Nanobody substitutions against a putative Se/S carrier protein-like domain

The target is a putative Se/S carrier protein-like domain-containing protein from Eubacteriales, possibly just one domain of it.

Target sequence: MKIQEMYVIVFESTHYAIAAEKLLKQKNYQFDTIPTPREITANCGLSIMFNENLGHIKKDIEESNIKIKGIYEIKKTAKEKKVTEIN

Starting nanobody, numbered sequentially rather than by an antibody scheme: QVQLQESGGGLVQAGGSLRLSCAASGSLSVFDVAGWYRQAPGKEREFVAAIIGGRITNYADSVKGRFTISRDNAKNTVYLQMNSLKPEDTAVYYCAVDNLFLEDSEYWGQGTQVTVSS

All structures and outcomes here are computed, not measured, and real binding may differ.

Problem: The first trial changes Phe31 to Tyr in the binder's CDR1. What does this do to predicted binding?

Solution: The variant is a far better predicted binder and becomes the running best. Phe31 has no consistent contact with the target, whereas Tyr31 lies against target Ile34, Pro35 and Pro37 and hydrogen bonds to the Pro35 backbone. The added hydroxyl probably anchors the ring on this nonpolar patch. Binder Val30, Val33 and Arg55 also gain contacts, though binder Asn99 loses a backbone hydrogen bond.

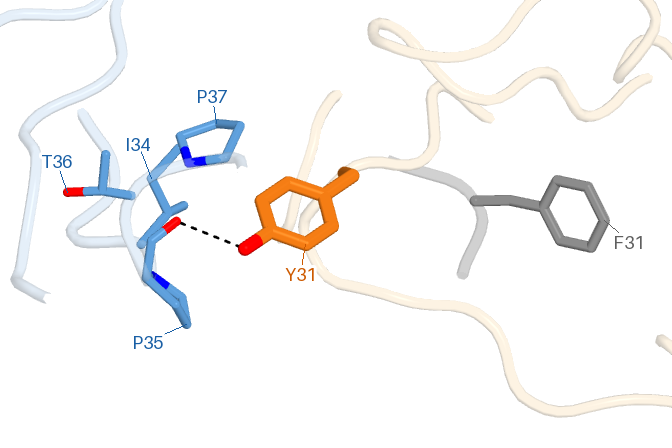
Phe31 to Tyr, with the old binder overlaid on the new pose, showing the old side chain in gray, the new one in orange and target Ile34, Pro35, Thr36 and Pro37 in blue. Each close-up shows one of several predicted models, with close polar atoms joined by dashes; some don't hold up in repeat predictions, and the text doesn't count them.

Problem: With Tyr31 in place, how does Glu103 to Asp in CDR3 fare?

Solution: It is expected to help, and Asp103 joins the running best. Glu103 only grazes target Lys81, but Asp103 rests against target Glu80 and hydrogen bonds to the Lys81 backbone. Binder Asp104 gains a backbone hydrogen bond with target Lys79, and binder Phe101 and Glu106 add contacts. Since the charge is unchanged, the shorter side chain probably just fits this stretch of the target better.

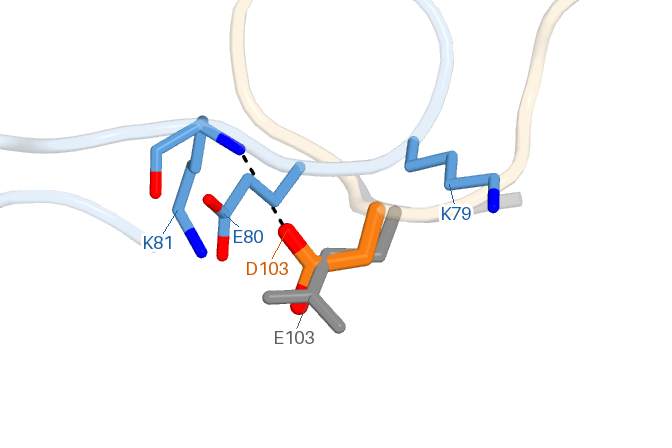
Glu103 to Asp, beside target Lys79, Glu80 and Lys81.

Problem: What follows from Phe101 to Leu in CDR3?

Solution: This gives a much poorer predicted binder, so Phe101 stays. Its ring contacts target Val8, Pro37, Glu39, Ile40, Met49 and Ile74, a mostly hydrophobic pocket. Leucine keeps Pro37 and Glu39 and makes a backbone hydrogen bond to target Lys81, but loses the rest. It is nonpolar too, yet appears too small to fill the site.

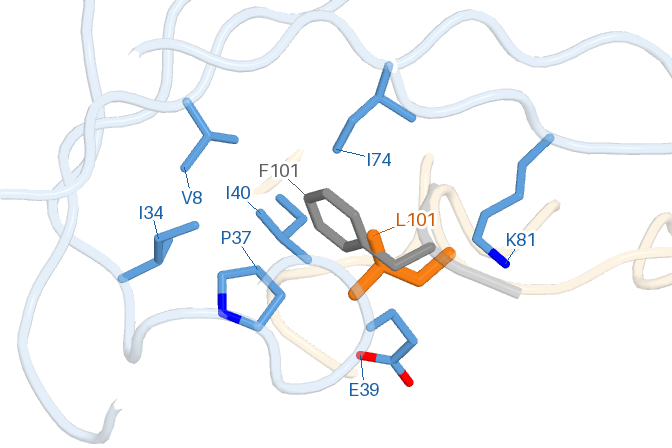
Phe101 to Leu, among target Val8, Ile34, Pro37, Glu39, Ile40, Ile74 and Lys81.

Problem: How does Tyr31 to Arg in CDR1 compare with the running best?

Solution: It is expected to hurt and is not kept. Arg31 forms a salt bridge with target Glu39 but gives up tyrosine's contacts with target Ile34, Pro35 and Pro37, including the hydrogen bond. A charge pair on a flexible side chain seems a poor trade for an anchored ring.

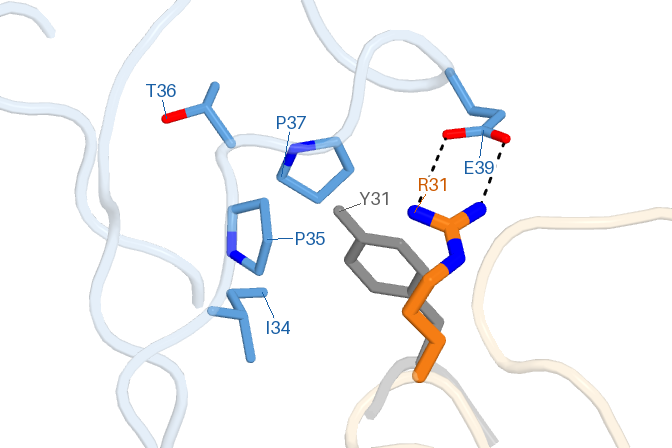
Tyr31 to Arg, near target Ile34, Pro35, Thr36, Pro37 and Glu39.

Problem: Leu100 to Ile swaps a CDR3 residue for its isomer. What is the effect?

Solution: The variant is a far poorer predicted binder, and leucine remains. Leu100 sits against Gln4, Met6 and Met49 on the target's strands. Isoleucine loses Gln4 and only brushes the methionines and their neighbors, while contacts in the binder's CDR1 and CDR2 also slip. Branching closer to the backbone probably gives the wrong shape for this surface.

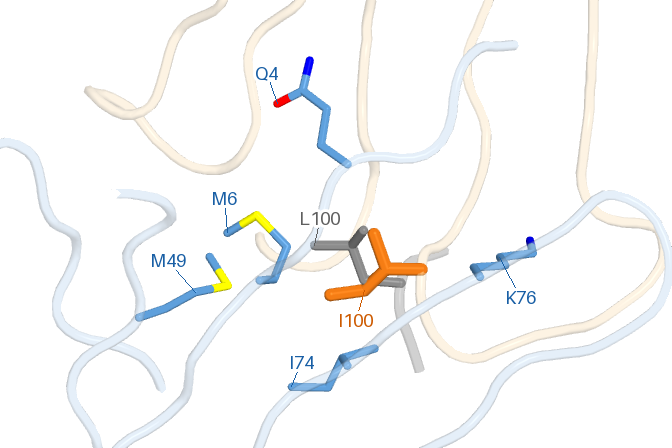
Leu100 to Ile, with target Gln4, Met6, Met49, Ile74 and Lys76.

Problem: What happens with Val33 to Ser in CDR1?

Solution: This is expected to hurt greatly, so it is dropped. Val33 touches target Met1 and Gln4, while the smaller, polar serine holds no lasting contact. Binder Tyr37 and Glu106 also lose their hydrogen bonds to the backbone of target Lys2 and Met1. Valine's nonpolar bulk may help seat the target's N-terminus.

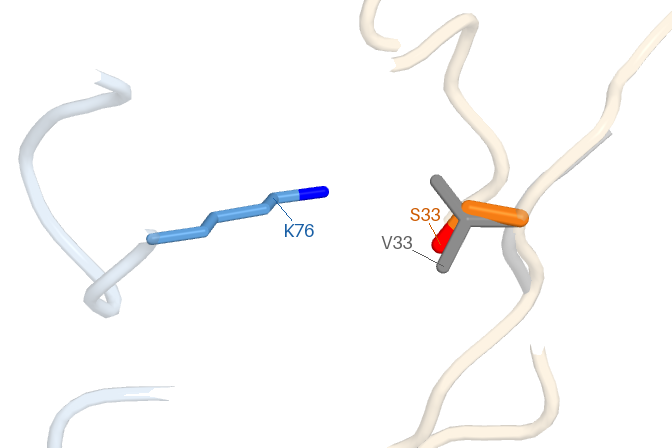
Val33 to Ser, with the old binder overlaid on the new pose and target Lys76 drawn.

Problem: Does Arg55 to Lys in CDR2 alter the prediction?

Solution: Predicted binding is about the same, and Arg55 stays. Both residues lie against target Asp32 and hydrogen bond to it through their backbone, which needs no particular side chain. Lysine avoids arginine's close approach to the like-charged target Lys25, but binder Ile56 loses contact with Asp32. These small changes may offset each other.

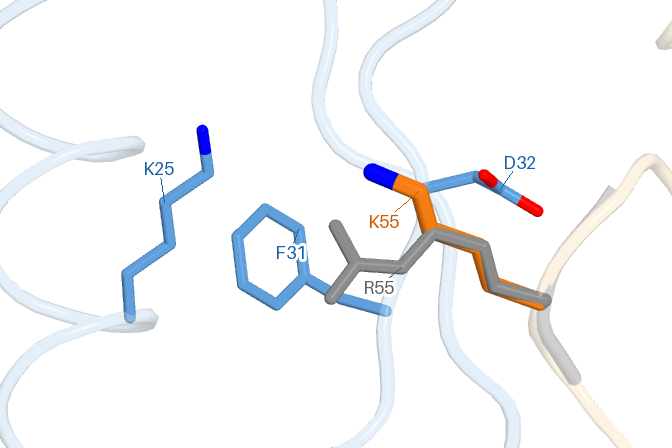
Arg55 to Lys, near target Lys25, Phe31 and Asp32.

Problem: What comes of Gly54 to Tyr, also in CDR2?

Solution: The result is a better predicted binder, and Tyr54 is carried forward alongside Tyr31 and Asp103. Like glycine, it makes a backbone hydrogen bond to target Asp32, and its ring adds no contact. Binder Val30 now touches Asp32, while binder Ile56 loses target Asp32 and Met49. The contacts do not clearly explain the gain, though replacing a flexible glycine may steady the loop.

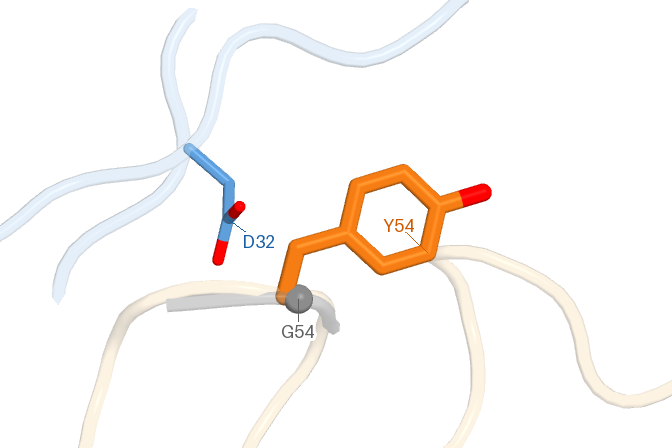
Gly54 to Tyr, beside target Asp32.

Problem: How does the running best respond to Asn99 to Trp in CDR3?

Solution: The substitution is expected to hurt badly and is set aside. Asn99 only skims target Lys76, and Trp99 gains a backbone hydrogen bond to it. Despite this and some gains elsewhere, binder Leu100, Asp104 and Glu106 lose their contacts with target Gln4, Lys79 and Ala78, respectively. The substitution may shift CDR3 out of its favored shape.

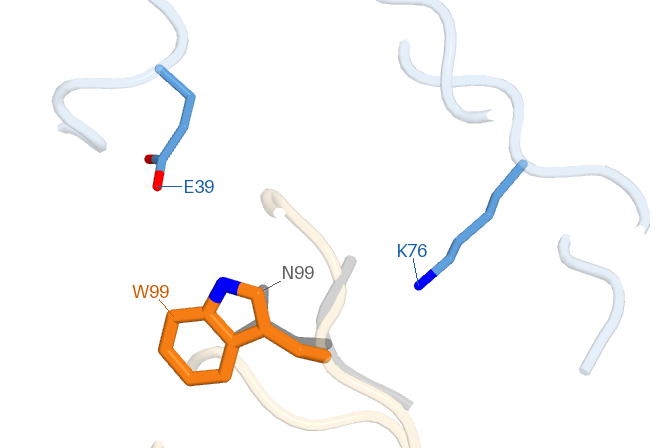
Asn99 to Trp, with target Glu39 and Lys76.

Problem: What is the outcome of Gly53 to Ser in CDR2?

Solution: It makes a much poorer predicted binder, so glycine is retained. Gly53 sits just within reach of target Asp32 and Met49. Serine touches Asp32 and hydrogen bonds to it, and binder Arg55 gains a salt bridge there. However, binder Val30 loses target Asp32 and Ile34, and binder Tyr31 loses Ile34 too. Even a small side chain here may push CDR1 out of place.

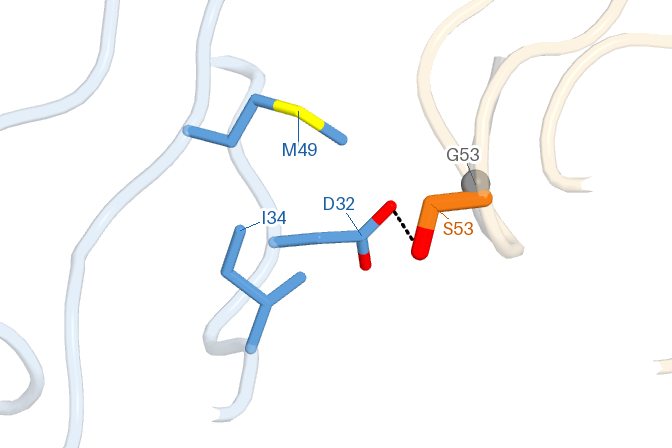
Gly53 to Ser, near target Asp32, Ile34 and Met49.

Problem: Now that Asp103 and Tyr54 are present, what does reverting Tyr31 to Phe do?

Solution: The reversion is expected to hurt severely, and Tyr31 stays. Without the hydroxyl, the hydrogen bond to target Pro35 disappears and the ring no longer settles on the target. Neighboring binder Val30 loses its contacts too, although binder Ile56 gains some. This supports the idea that the hydroxyl holds the ring in position.

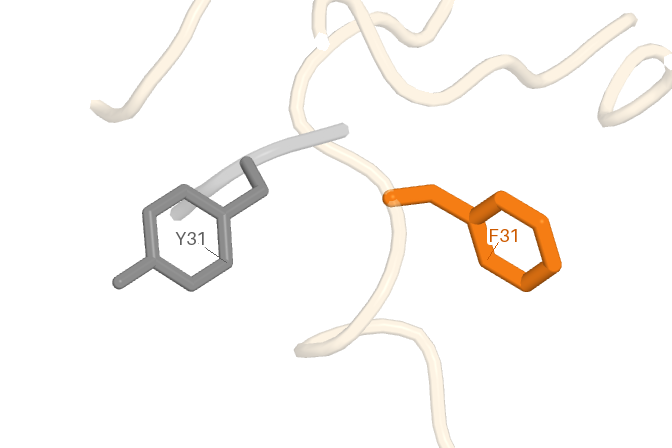
Tyr31 to Phe, with the old binder overlaid on the new pose and no target residue near enough to draw.

Problem: How does Asn99 to Pro in CDR3 turn out?

Solution: The variant is a far poorer predicted binder and is discarded. Like tryptophan, proline turns a glancing contact with target Lys76 into a backbone hydrogen bond. CDR2 gains contacts, but binder Val30 loses target Asp32 and Ile34, and binder Tyr31 loses its close fit against target Pro35. Since such different replacements both fare badly, asparagine may support the loop's conformation.

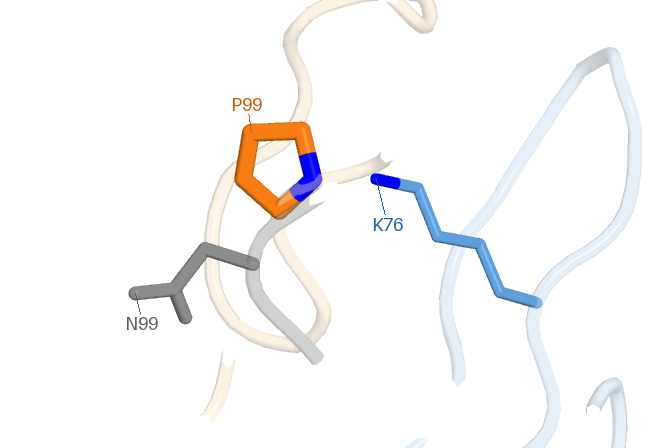
Asn99 to Pro, beside target Lys76.

Problem: What does Glu106 to Asp in CDR3 do?

Solution: It is expected to hurt, so Glu106 remains. Glutamate lies against target Met1 and Ala78 and hydrogen bonds to the Met1 backbone. Aspartate loses that bond and only grazes both residues, probably because it is too short. The same shortening is favored at binder position 103, so the best length depends on the site.

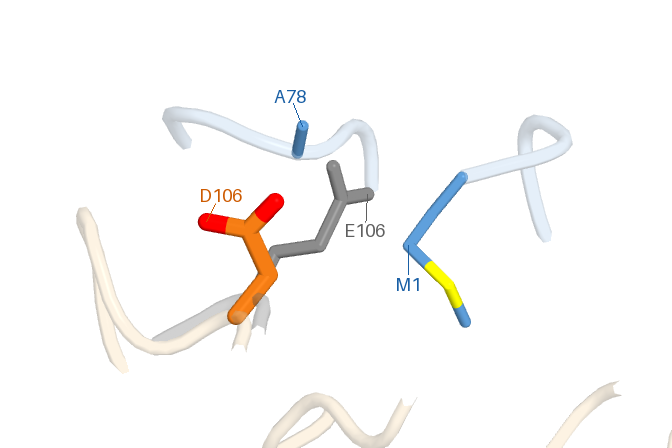
Glu106 to Asp, with target Met1 and Ala78.

Problem: How does Tyr54 to Leu in CDR2 compare?

Solution: The prediction is essentially unchanged, and the running best keeps Tyr54. Leucine preserves the backbone hydrogen bond to target Asp32, while binder Val30 loses its contact with that residue. The earlier gain over glycine therefore seems to require neither an aromatic ring nor that Val30 contact.

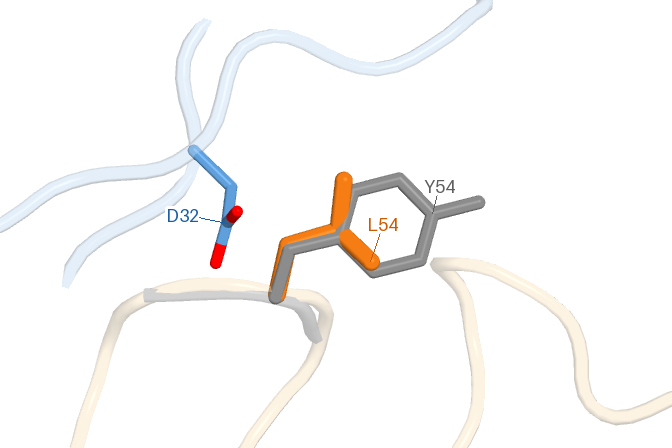
Tyr54 to Leu, beside target Asp32.

Problem: What is the effect of Leu102 to Ala in CDR3?

Solution: It is expected to make little difference and is not adopted. Leu102 touches target Glu39 and makes a backbone hydrogen bond to target Lys76. Alanine loses both and merely brushes target Lys76 and Lys81, while binder Leu100 picks up contact with Lys76. Leucine's contacts here appear to be dispensable.

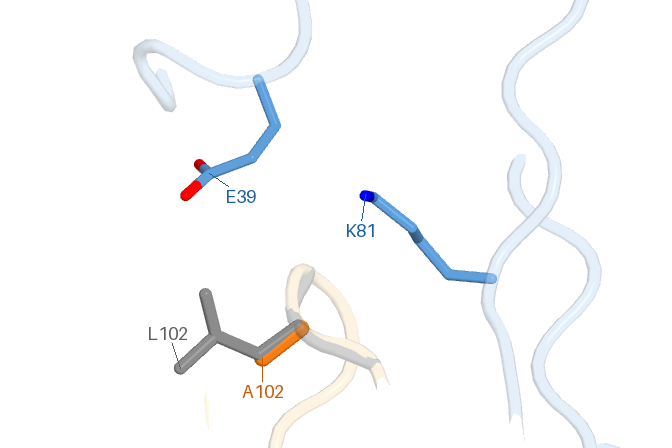
Leu102 to Ala, near target Glu39 and Lys81.

Problem: And how does Leu102 to Ile fare?

Solution: Predicted binding is again about level, so Leu102 stays. Isoleucine keeps the backbone hydrogen bond to target Lys76 but not the contact with target Glu39. As with alanine, this suggests that side-chain shape matters little here, unlike at binder position 100.

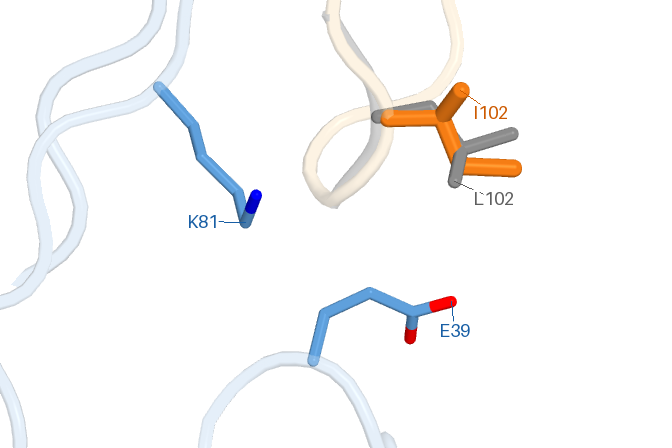
Leu102 to Ile, near target Glu39 and Lys81.

Problem: What results from Tyr31 to Met in CDR1?

Solution: This is a poorer predicted binder, and tyrosine is kept. Methionine still touches target Pro37 but loses target Ile34 and Pro35, and it has no hydroxyl for the hydrogen bond. Binder Ile56 and Asn99 gain contacts without making up the difference. As with phenylalanine, nonpolar character alone seems insufficient.

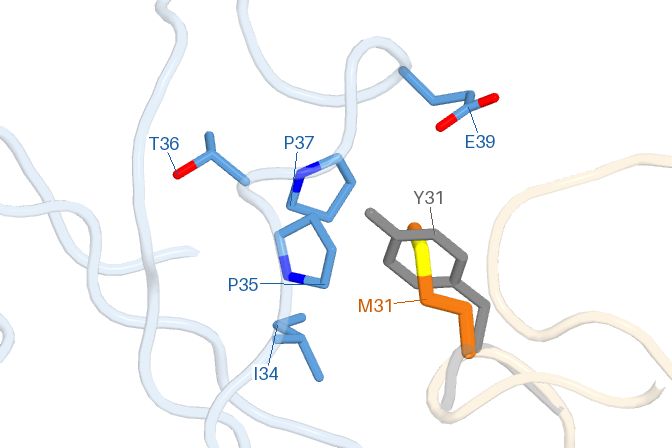
Tyr31 to Met, with target Ile34, Pro35, Thr36, Pro37 and Glu39.

The best design overall combines Phe31 to Tyr, Gly54 to Tyr and Glu103 to Asp. It is a far better predicted binder than the start, and its interface is modelled with confidence.

Final sequence: QVQLQESGGGLVQAGGSLRLSCAASGSLSVYDVAGWYRQAPGKEREFVAAIIGYRITNYADSVKGRFTISRDNAKNTVYLQMNSLKPEDTAVYYCAVDNLFLDDSEYWGQGTQVTVSS

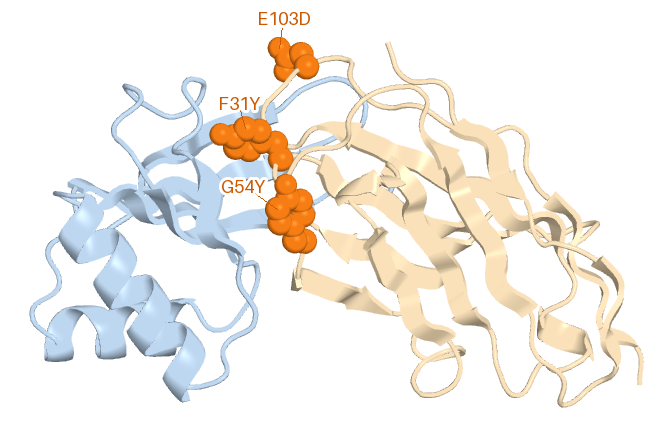
The final complex, with the target in pale blue, the binder in pale orange and side chains that differ from the start as orange spheres.

Against this target, the predictions favor nonpolar side chains of the right shape, supported by hydrogen bonds to the target's backbone. Binder position 31 wants tyrosine, which covers target Ile34, Pro35 and Pro37 and bonds to Pro35. Binder position 101 favors phenylalanine in the pocket around target Val8, Ile40, Met49 and Ile74, and position 100 favors leucine against target Gln4, Met6 and Met49. Binder Val33 and the long Glu106 hold the target's N-terminus, while the shorter Asp103 suits the backbone of target Lys81.

Binder position 54 does better with tyrosine or leucine than with glycine, and positions 55 and 102 tolerate the substitutions tried. The predictions argue against replacing binder Gly53 or Asn99, shrinking Val33, Phe101 or Glu106, or changing the branching of Leu100. They also disfavor gaining a salt bridge or hydrogen bond at the cost of the close fit already in place.